Fitting a nanobody to the helices of FliJ

How does a protein grip a surface that is part grease and part charge? That was the problem posed by this largely helical site on the flagellar protein FliJ from Leptospirillum ferriphilum. Leucine, tryptophan and tyrosine offered surface to bury, but they lay among polar and charged groups, which give up their water only at a cost. All the structures and outcomes here were computed, and none was measured.

The target sequence was: MDGARLEALRKFRLWQQKKAEEGLAQSRQELDMARKRLSDAITGREHGLDALEQEPDSLAWKELCYDYLACQEQRMTDALRQLSASEDVFRDQHRHWMDARNEVEKMDVLIEKDRKIRSGIASYREERRMEDLHSRNAGQGKHT

The starting binder, a nanobody of 112 residues, was: EVQLVESGGGLVQAGGSLRLSCVASGIFFSSAFLAWYRQPPGNERDWVATILKTSRVEADSVKGRFTVSRDNAKNTLYLQMNSLEPEDTATYYCWDVNERIWGQGTLVTVSS

Folding the sequences together gives this model.
């Protein structure tokens, strides 16, 4: 495979890696959002538990606090489900990114091997050219 | 960032009415647990009314005279105060249970 075709393939693999990076970044953002929603629900539950003590003589206040806590428990359940799904997507996107990166690394190895082979051929051809020139010059120097 | 801004306070004659507003920003208002408190001059804050979703309760001291409500489309909590008495003179505060944040307060003065 010639060097121009190897470079074209490398550019394509780099484009694939860039697309995989975009997908990974999006999945990380979704994961971070899921983590934040869970954290907010946990904090809200803690604040609701504290609120139960603010109006100790009010049954109506306590009933509203229990309704609030029930809402926070549901939010926690939903957030855990979303977090699990977002973790799965992130894991898959990370694998896709690693595969794309590995394909670029493979191309870099092939390009370096090709460069070394071509450099060696050029050096060999230059050595033969110089040997031919020294042979001809040595013959002329004797004529003389 | 959560912010609560009260308005609607002022000077009113005994027996009069006022409607206080608390505009909230930076929260999911429809599930917010919001309350009105008041602080009479030189005294501690006292609970007035609270609301969660559609459920509401007013303190015994204002029951029948004050009504808490909210408009989720406008992110606004209301306190309708009727049959005001001089004892209702206070700075009225909006409070968010979840965020544990107070508004700046709005002063209500009821003259006899």
């Amino acid at each position: 495979m010639d060097g121009a075709r190897l470079e074209a393939l490398r550019k394509f693999r780099l484009w694939q890696q860039k697309k995989a990076e975009e997908g990974l970044a999006q999945s990380r953002q979704e994961l971070d959002m899921a983590r934040k929603r869970l954290s907010d629900a946990i904090t809200g539950r803690e604040h609701g538990l504290d609120a139960l003590e603010q109006e100790p003589d009010s049954l109506a206040w306590k009933e509203l606090c229990y309704d609030y806590l029930a809402c926070q428990e549901q939010r926690m359940t939903d957030a855990l489900r979303q977090l699990s799904a977002s973790e799965d997507v992130f894991r898959d996107q990370h694998r896709h990114w690693m595969d794309a990166r590995n394909e670029v690394e493979k191309m870099d190895v092939l390009i370096e091997k090709d460069r070394k082979i071509r450099s060696g051929i050029a050096s060999y051809r230059e050595e033969r050219r110089m040997e031919d020139l020294h042979s001809r010059n040595a013959g002329q120097g004797k004529h003389t | 960032e959560v912010q609560l801004v009260e308005s609607g306070g002022g000077l009113v004659q005994a027996g009069g009415s006022l409607r206080l507003s608390c505009v909230a920003s930076g929260i999911f208002f429809s599930s917010a647990f919001l309350a009105w408190y008041r602080q009479p001059p030189g005294n501690e804050r006292d609970w007035v009314a609270t609301i969660l979703k559609t459920s509401r309760v007013e303190a015994d001291s204002v029951k029948g005279r004050f009504t808490v409500s909210r408009d989720n489309a406008k992110n606004t909590l209301y306190l309708q105060m009727n049959s005001l008495e001089p004892e209702d003179t206070a700075t009225y505060y909006c409070w968010d249970v979840n965020e544990r944040i107070w508004g700046q307060g709005t002063l209500v003065t009821v003259s006899s």

Positions are numbered sequentially along each chain, without an antibody numbering scheme. At the outset, the binder's Phe33 lay against the target's Leu64, Cys65 and Tyr68, while its framework residues Tyr37 and Trp47 met the region around the target's Glu55. In each round a script swapped binder residues in the current lead, initially this starting design, and the variant was compared with that lead.

1. The S55L variant was thought to leave the binder less able to bind the target. Ser55, in CDR2, had only grazed the target's Leu64. Leucine offered more nonpolar surface, yet the variant had no reliable docking arrangement, and so faint an original contact did not explain why. The starting design remained the current lead.

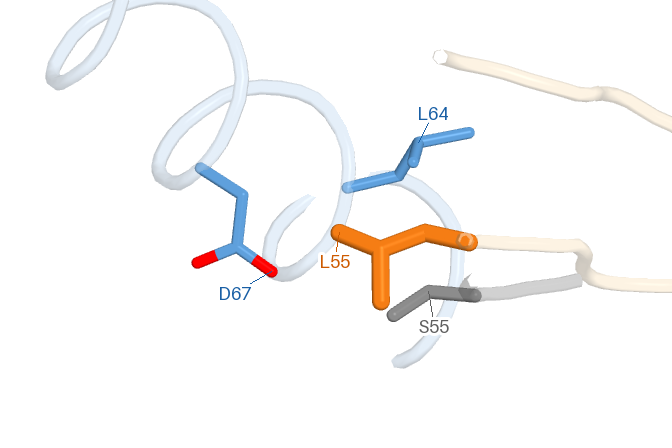
S55L near the target's Leu64 and Asp67, with the old side chain gray, the new one orange and target residues blue. Dashes in these pictures mark polar contacts in a single prediction; the text follows the consensus of the predictions, so the two can differ.

2. The F33H/S55K variant was predicted to lose a great deal of affinity. Phe33, in CDR1, had covered the target's Leu64, Cys65 and Tyr68, and with histidine there and lysine at 55, no dependable complex emerged. A smaller, more polar ring may have suited that greasy patch poorly, though the lysine could have shared the blame.

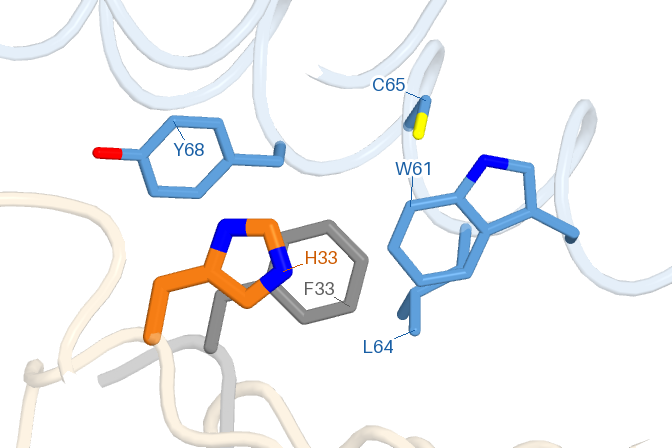
F33H with the target's Trp61, Leu64, Cys65 and Tyr68.

3. The A32S/K53E pair boosted predicted affinity. In CDR1, Ala32 had made no lasting contact, whereas Ser32 hydrogen-bonded to the target's His47 and Tyr68. In CDR2, Lys53 had skimmed the target's Cys71, whereas Glu53 formed a salt bridge with its Arg75. The binder also shifted, bringing Phe33 onto the target's His47, Gly48 and Ala51. Its Tyr37 and Trp95 lost their contacts with the target's Gln54, and its Leu52 left the target's Asp67. Charge matching was a plausible contributor, but neither swap was tested alone. Both went into the new lead.

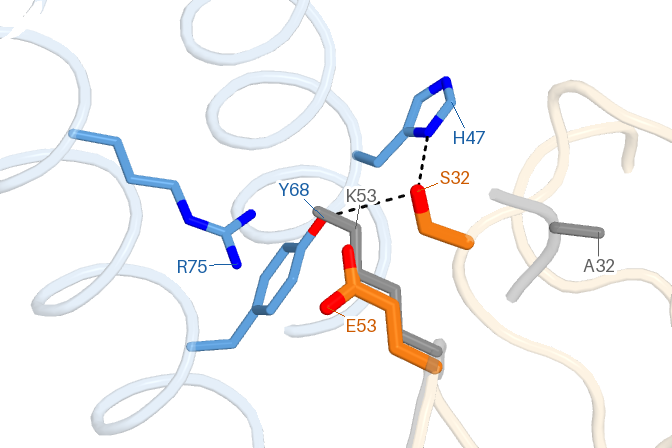
A32S/K53E with the target's His47, Tyr68 and Arg75, the old binder laid onto the new pose.

4. The V97A variant was thought to leave the binder far less able to bind. Val97, in CDR3, had rested against the target's Ala51 and Trp61 while its backbone hydrogen-bonded to the target's Gln54. With alanine, the binder could not be placed reliably. Since alanine retains the backbone groups, the missing methyl groups were the likelier cause.

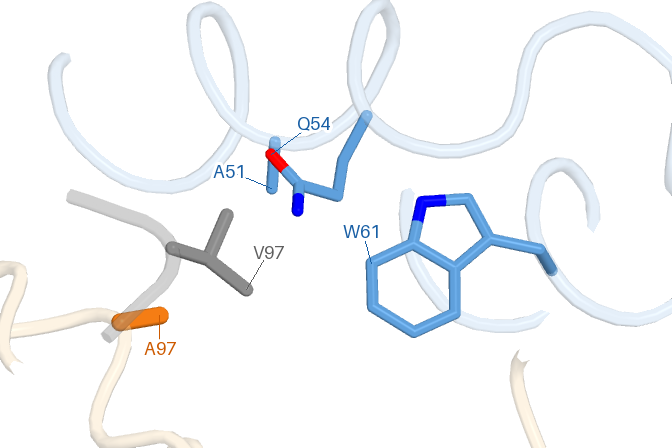
V97A with the target's Ala51, Gln54 and Trp61.

5. The S55L/R56T variant was expected to lose affinity heavily. Both original CDR2 residues had merely brushed the target's Leu64, yet replacing them left the binding geometry uncertain. The pair added nonpolar bulk and removed a positive charge, but the contacts offered no clear explanation for so large a loss.

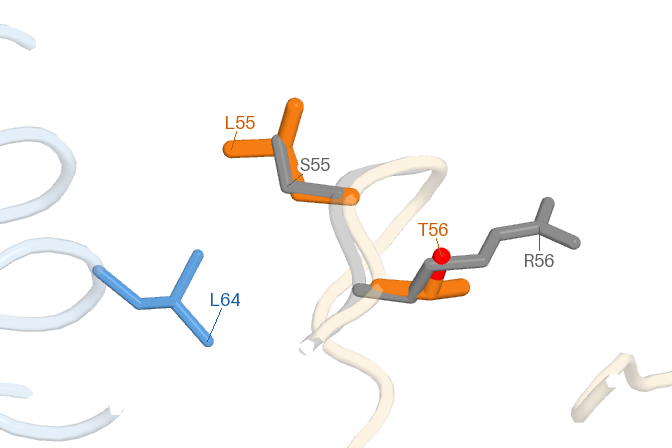
S55L/R56T beside the target's Leu64.

6. The F33I/R100K pair severely compromised predicted affinity. Phe33 by now spanned the target's His47, Gly48, Ala51, Leu64, Cys65 and Tyr68. Arg100, in CDR3, had made a salt bridge with the target's Asp50 and leaned on its Gln54. The variant yielded no trustworthy complex. Isoleucine kept the grease without the flat ring, and lysine kept the charge without the broad guanidinium group, so either loss of shape might have mattered.

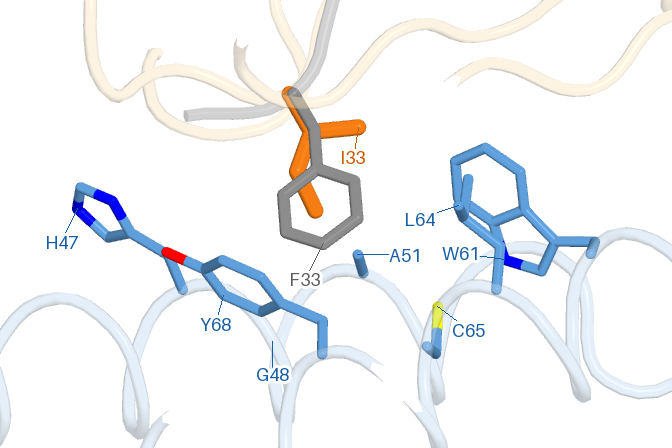
F33I, laid onto the earlier design's pose, with the target's His47, Gly48, Ala51, Trp61, Leu64, Cys65 and Tyr68.

7. The F33H/L52F variant was thought to be much less able to bind. Leu52, in CDR2, had sat against the target's Leu64 and Tyr68, both of which Phe33 also touched. No convincing placement survived the swaps. One made this shared patch more polar and the other may have crowded it, but their effects could not be separated.

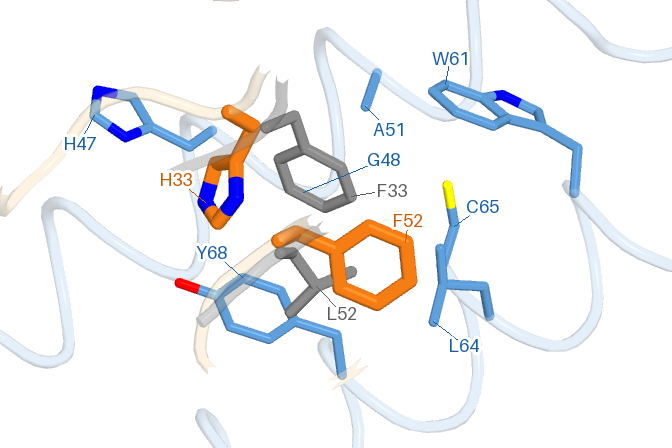
F33H/L52F, laid onto the earlier design's pose, with the target's His47, Gly48, Ala51, Trp61, Leu64, Cys65 and Tyr68.

8. The L52W/V97A variant was predicted to lose much of its affinity. It altered the side chains facing both the target's Leu64 and Tyr68 and its Ala51 and Trp61, and its docking was unresolved. V97A had already done comparable damage alone, so this round said little about tryptophan at 52.

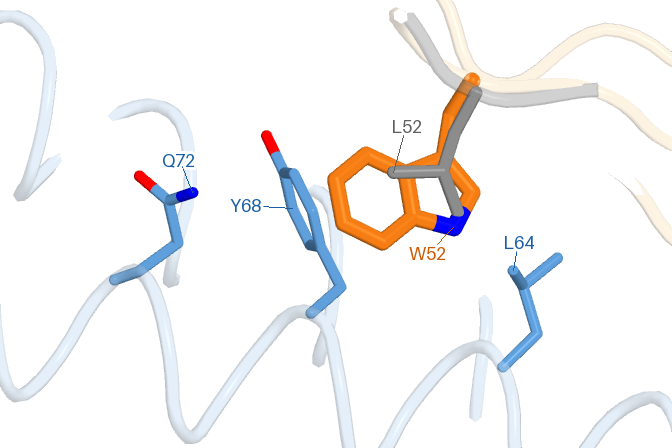
L52W, laid onto the earlier design's pose, with the target's Leu64, Tyr68 and Gln72.

9. The L52K swap sharply compromised predicted affinity. Leucine had offered a nonpolar surface to the target's Leu64 and Tyr68, and with lysine no credible complex appeared. Partly burying a charge there was probably too costly, even with the target's Asp67 in the neighborhood.

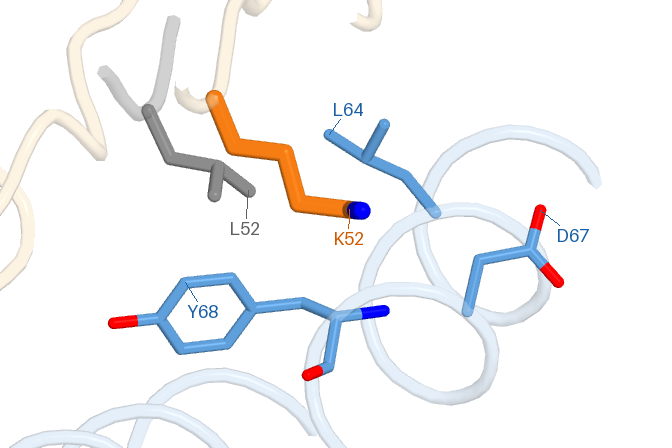
L52K with the target's Leu64, Asp67 and Tyr68.

10. The V97S variant was thought to leave the binder far weaker. Serine put a small, polar side chain where valine had met the target's Ala51 and Trp61, and the binder's position became uncertain. Like alanine, it presumably left that nonpolar space underfilled.

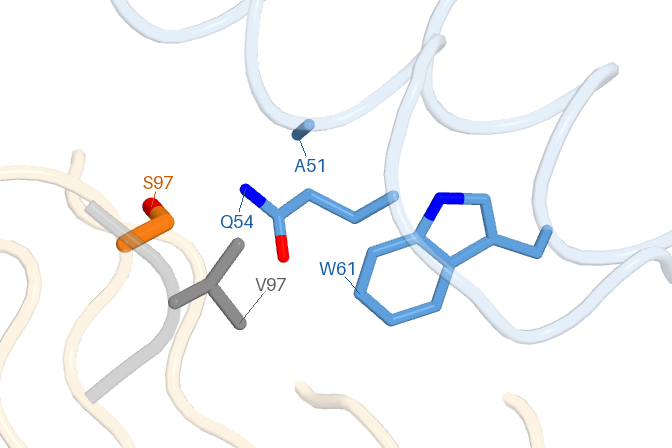
V97S with the target's Ala51, Gln54 and Trp61.

11. The V97W variant was expected to suffer a large loss of affinity. Tryptophan supplied ample nonpolar surface, yet gave no dependable fit where valine had lodged against the target's Ala51 and Trp61. Together with alanine and serine, this suggested a space of limited size, which valine filled and an indole ring overfilled.

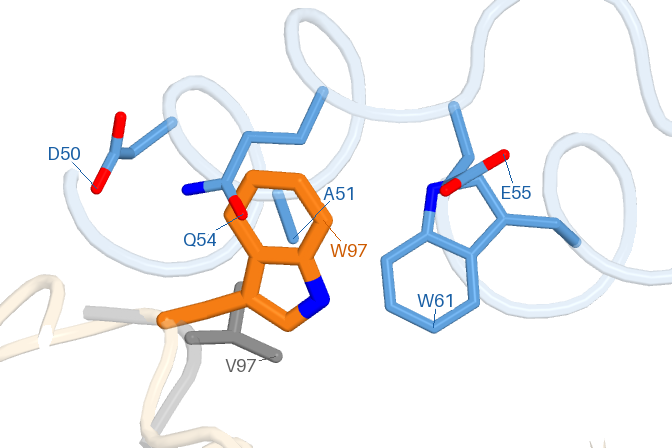
V97W, laid onto the earlier design's pose, with the target's Asp50, Ala51, Gln54, Glu55 and Trp61.

12. The S55I/R100K pair badly compromised modelled affinity. Ser55 had had little contact to lose, whereas Arg100 had engaged the target's Asp50 and Gln54. The variant could not be docked with any assurance. R100K had now appeared in two heavy losses, which hinted that arginine offered more than charge, but it was never tested alone. The lead still dated from round 3.

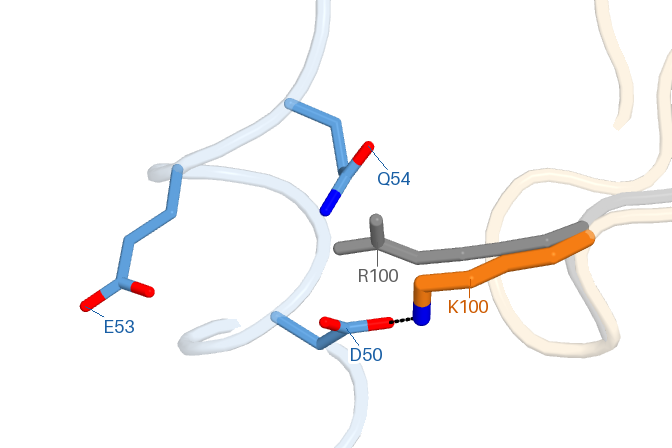
R100K with the target's Asp50, Glu53 and Gln54.

13. The S55L/V57A variant was thought to leave the binder better able to bind. Where Ser55 had grazed the target's Leu64, Leu55 now lay against its Asp67 and Tyr68. Ala57, also in CDR2, kept valine's contacts with the target's Ala60 and Leu64, and the binder's Trp47 reached that same Ala60. Why had leucine fared poorly in rounds 1 and 5? Perhaps the smaller residue at 57 let the loop settle so that leucine could fit, although V57A was not tested alone. Both swaps were carried forward.

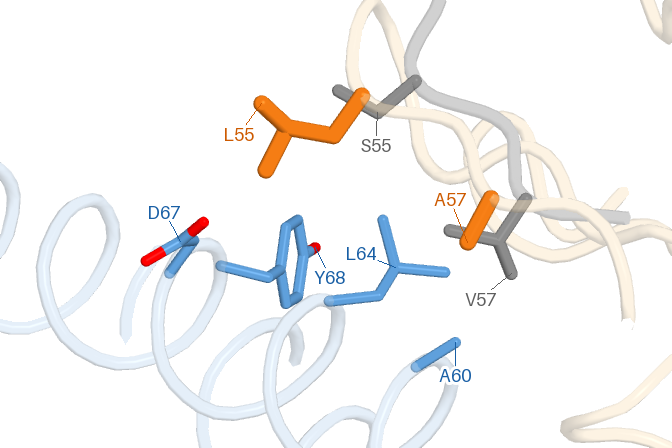
S55L/V57A with the target's Ala60, Leu64, Asp67 and Tyr68.

14. The F28H/S32L variant was predicted to keep roughly the affinity of the current lead. Neither CDR1 position held a persistent target contact before or after, which probably explained the tolerance. Notably, the hydrogen bonds that Ser32 made in round 3 were no longer steady in this lead. Neither swap was kept.

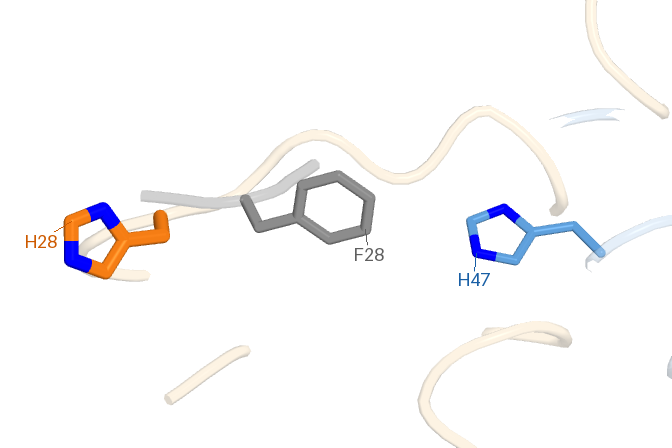
F28H with the target's His47.

15. The L52V swap boosted predicted affinity. In the current lead, Leu52 had rested only on the target's Tyr68, but the shorter valine met both Leu64 and Tyr68. In CDR1, the binder's Phe29 came against the target's His47, and its Ser31 hydrogen-bonded to that histidine through both backbone and side chain. A compact, still nonpolar residue apparently let the loops sit more snugly. This variant became the lead.

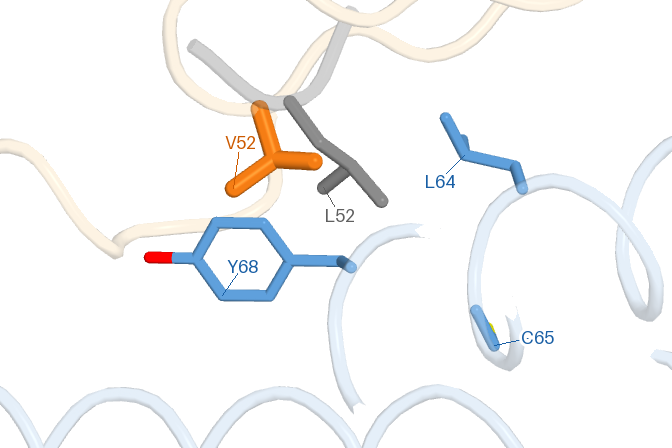
L52V with the target's Leu64, Cys65 and Tyr68.

16. The S32A/R56T variant was thought to leave the binder about as able to bind. Position 32 only skimmed the target's His47, and position 56 its Leu64, both before and after. Ser32 thus seemed dispensable by this stage, and R56T, part of a heavy loss in round 5, was tolerated in this setting. The lead was unchanged.

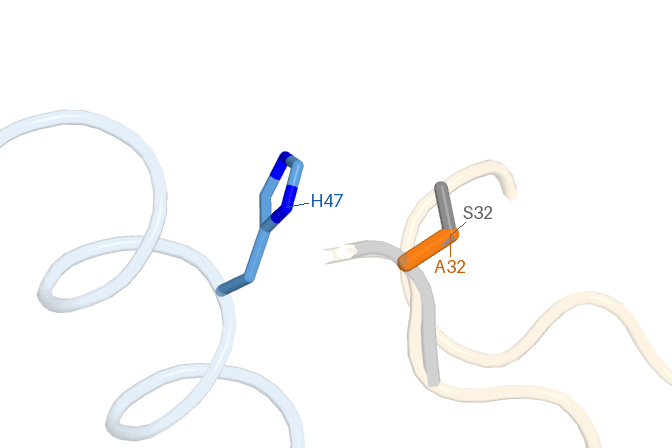
S32A with the target's His47.

The best design overall came from round 15 and carried A32S/L52V/K53E/S55L/V57A. It was predicted to bind far better than the starting nanobody, with a confidently modelled interface.

Its sequence was: EVQLVESGGGLVQAGGSLRLSCVASGIFFSSSFLAWYRQPPGNERDWVATIVETLRAEADSVKGRFTVSRDNAKNTLYLQMNSLEPEDTATYYCWDVNERIWGQGTLVTVSS

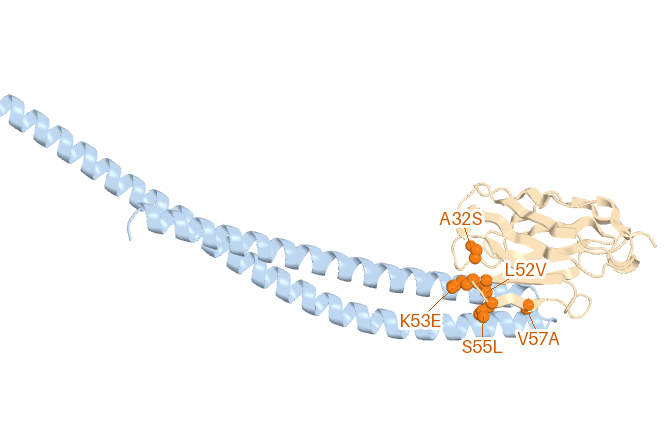
The whole final complex, with the target pale blue, the binder pale orange and side chains that differ from the start as orange spheres.

So what did this target want? The predictions favored a closely fitted nonpolar core. The binder's Phe33 stretched from the target's His47 to its Tyr68, and every variant replacing it fared badly, though each carried another swap. The clearest case was the binder's Val97, against the target's Ala51 and Trp61, where smaller, polar and much larger replacements were all disfavored. Along the target's helix from Ala60 to Tyr68, the predictions favored compact valine at binder position 52 and leucine at 55 together with alanine at 57, supported by the binder's Trp47 and Thr50.

Around that core, the favored design matched polar groups. Its Glu53 paired with the target's Arg75 and hydrogen-bonded to Tyr68, and its Arg100 paired with the target's Asp50. Its Ser31 and Asn98 hydrogen-bonded to the target's His47, its Trp95 to Gln54 and its Tyr37 to Glu55. Binder positions 28, 32 and 56 looked more forgiving in the later leads. The predictions argued against a charge at 52 or resizing 97 and, less directly, against large rings at 52 or giving up Phe33 or Arg100. They favored fit over sheer bulk, with each side chain judged alongside its neighbors.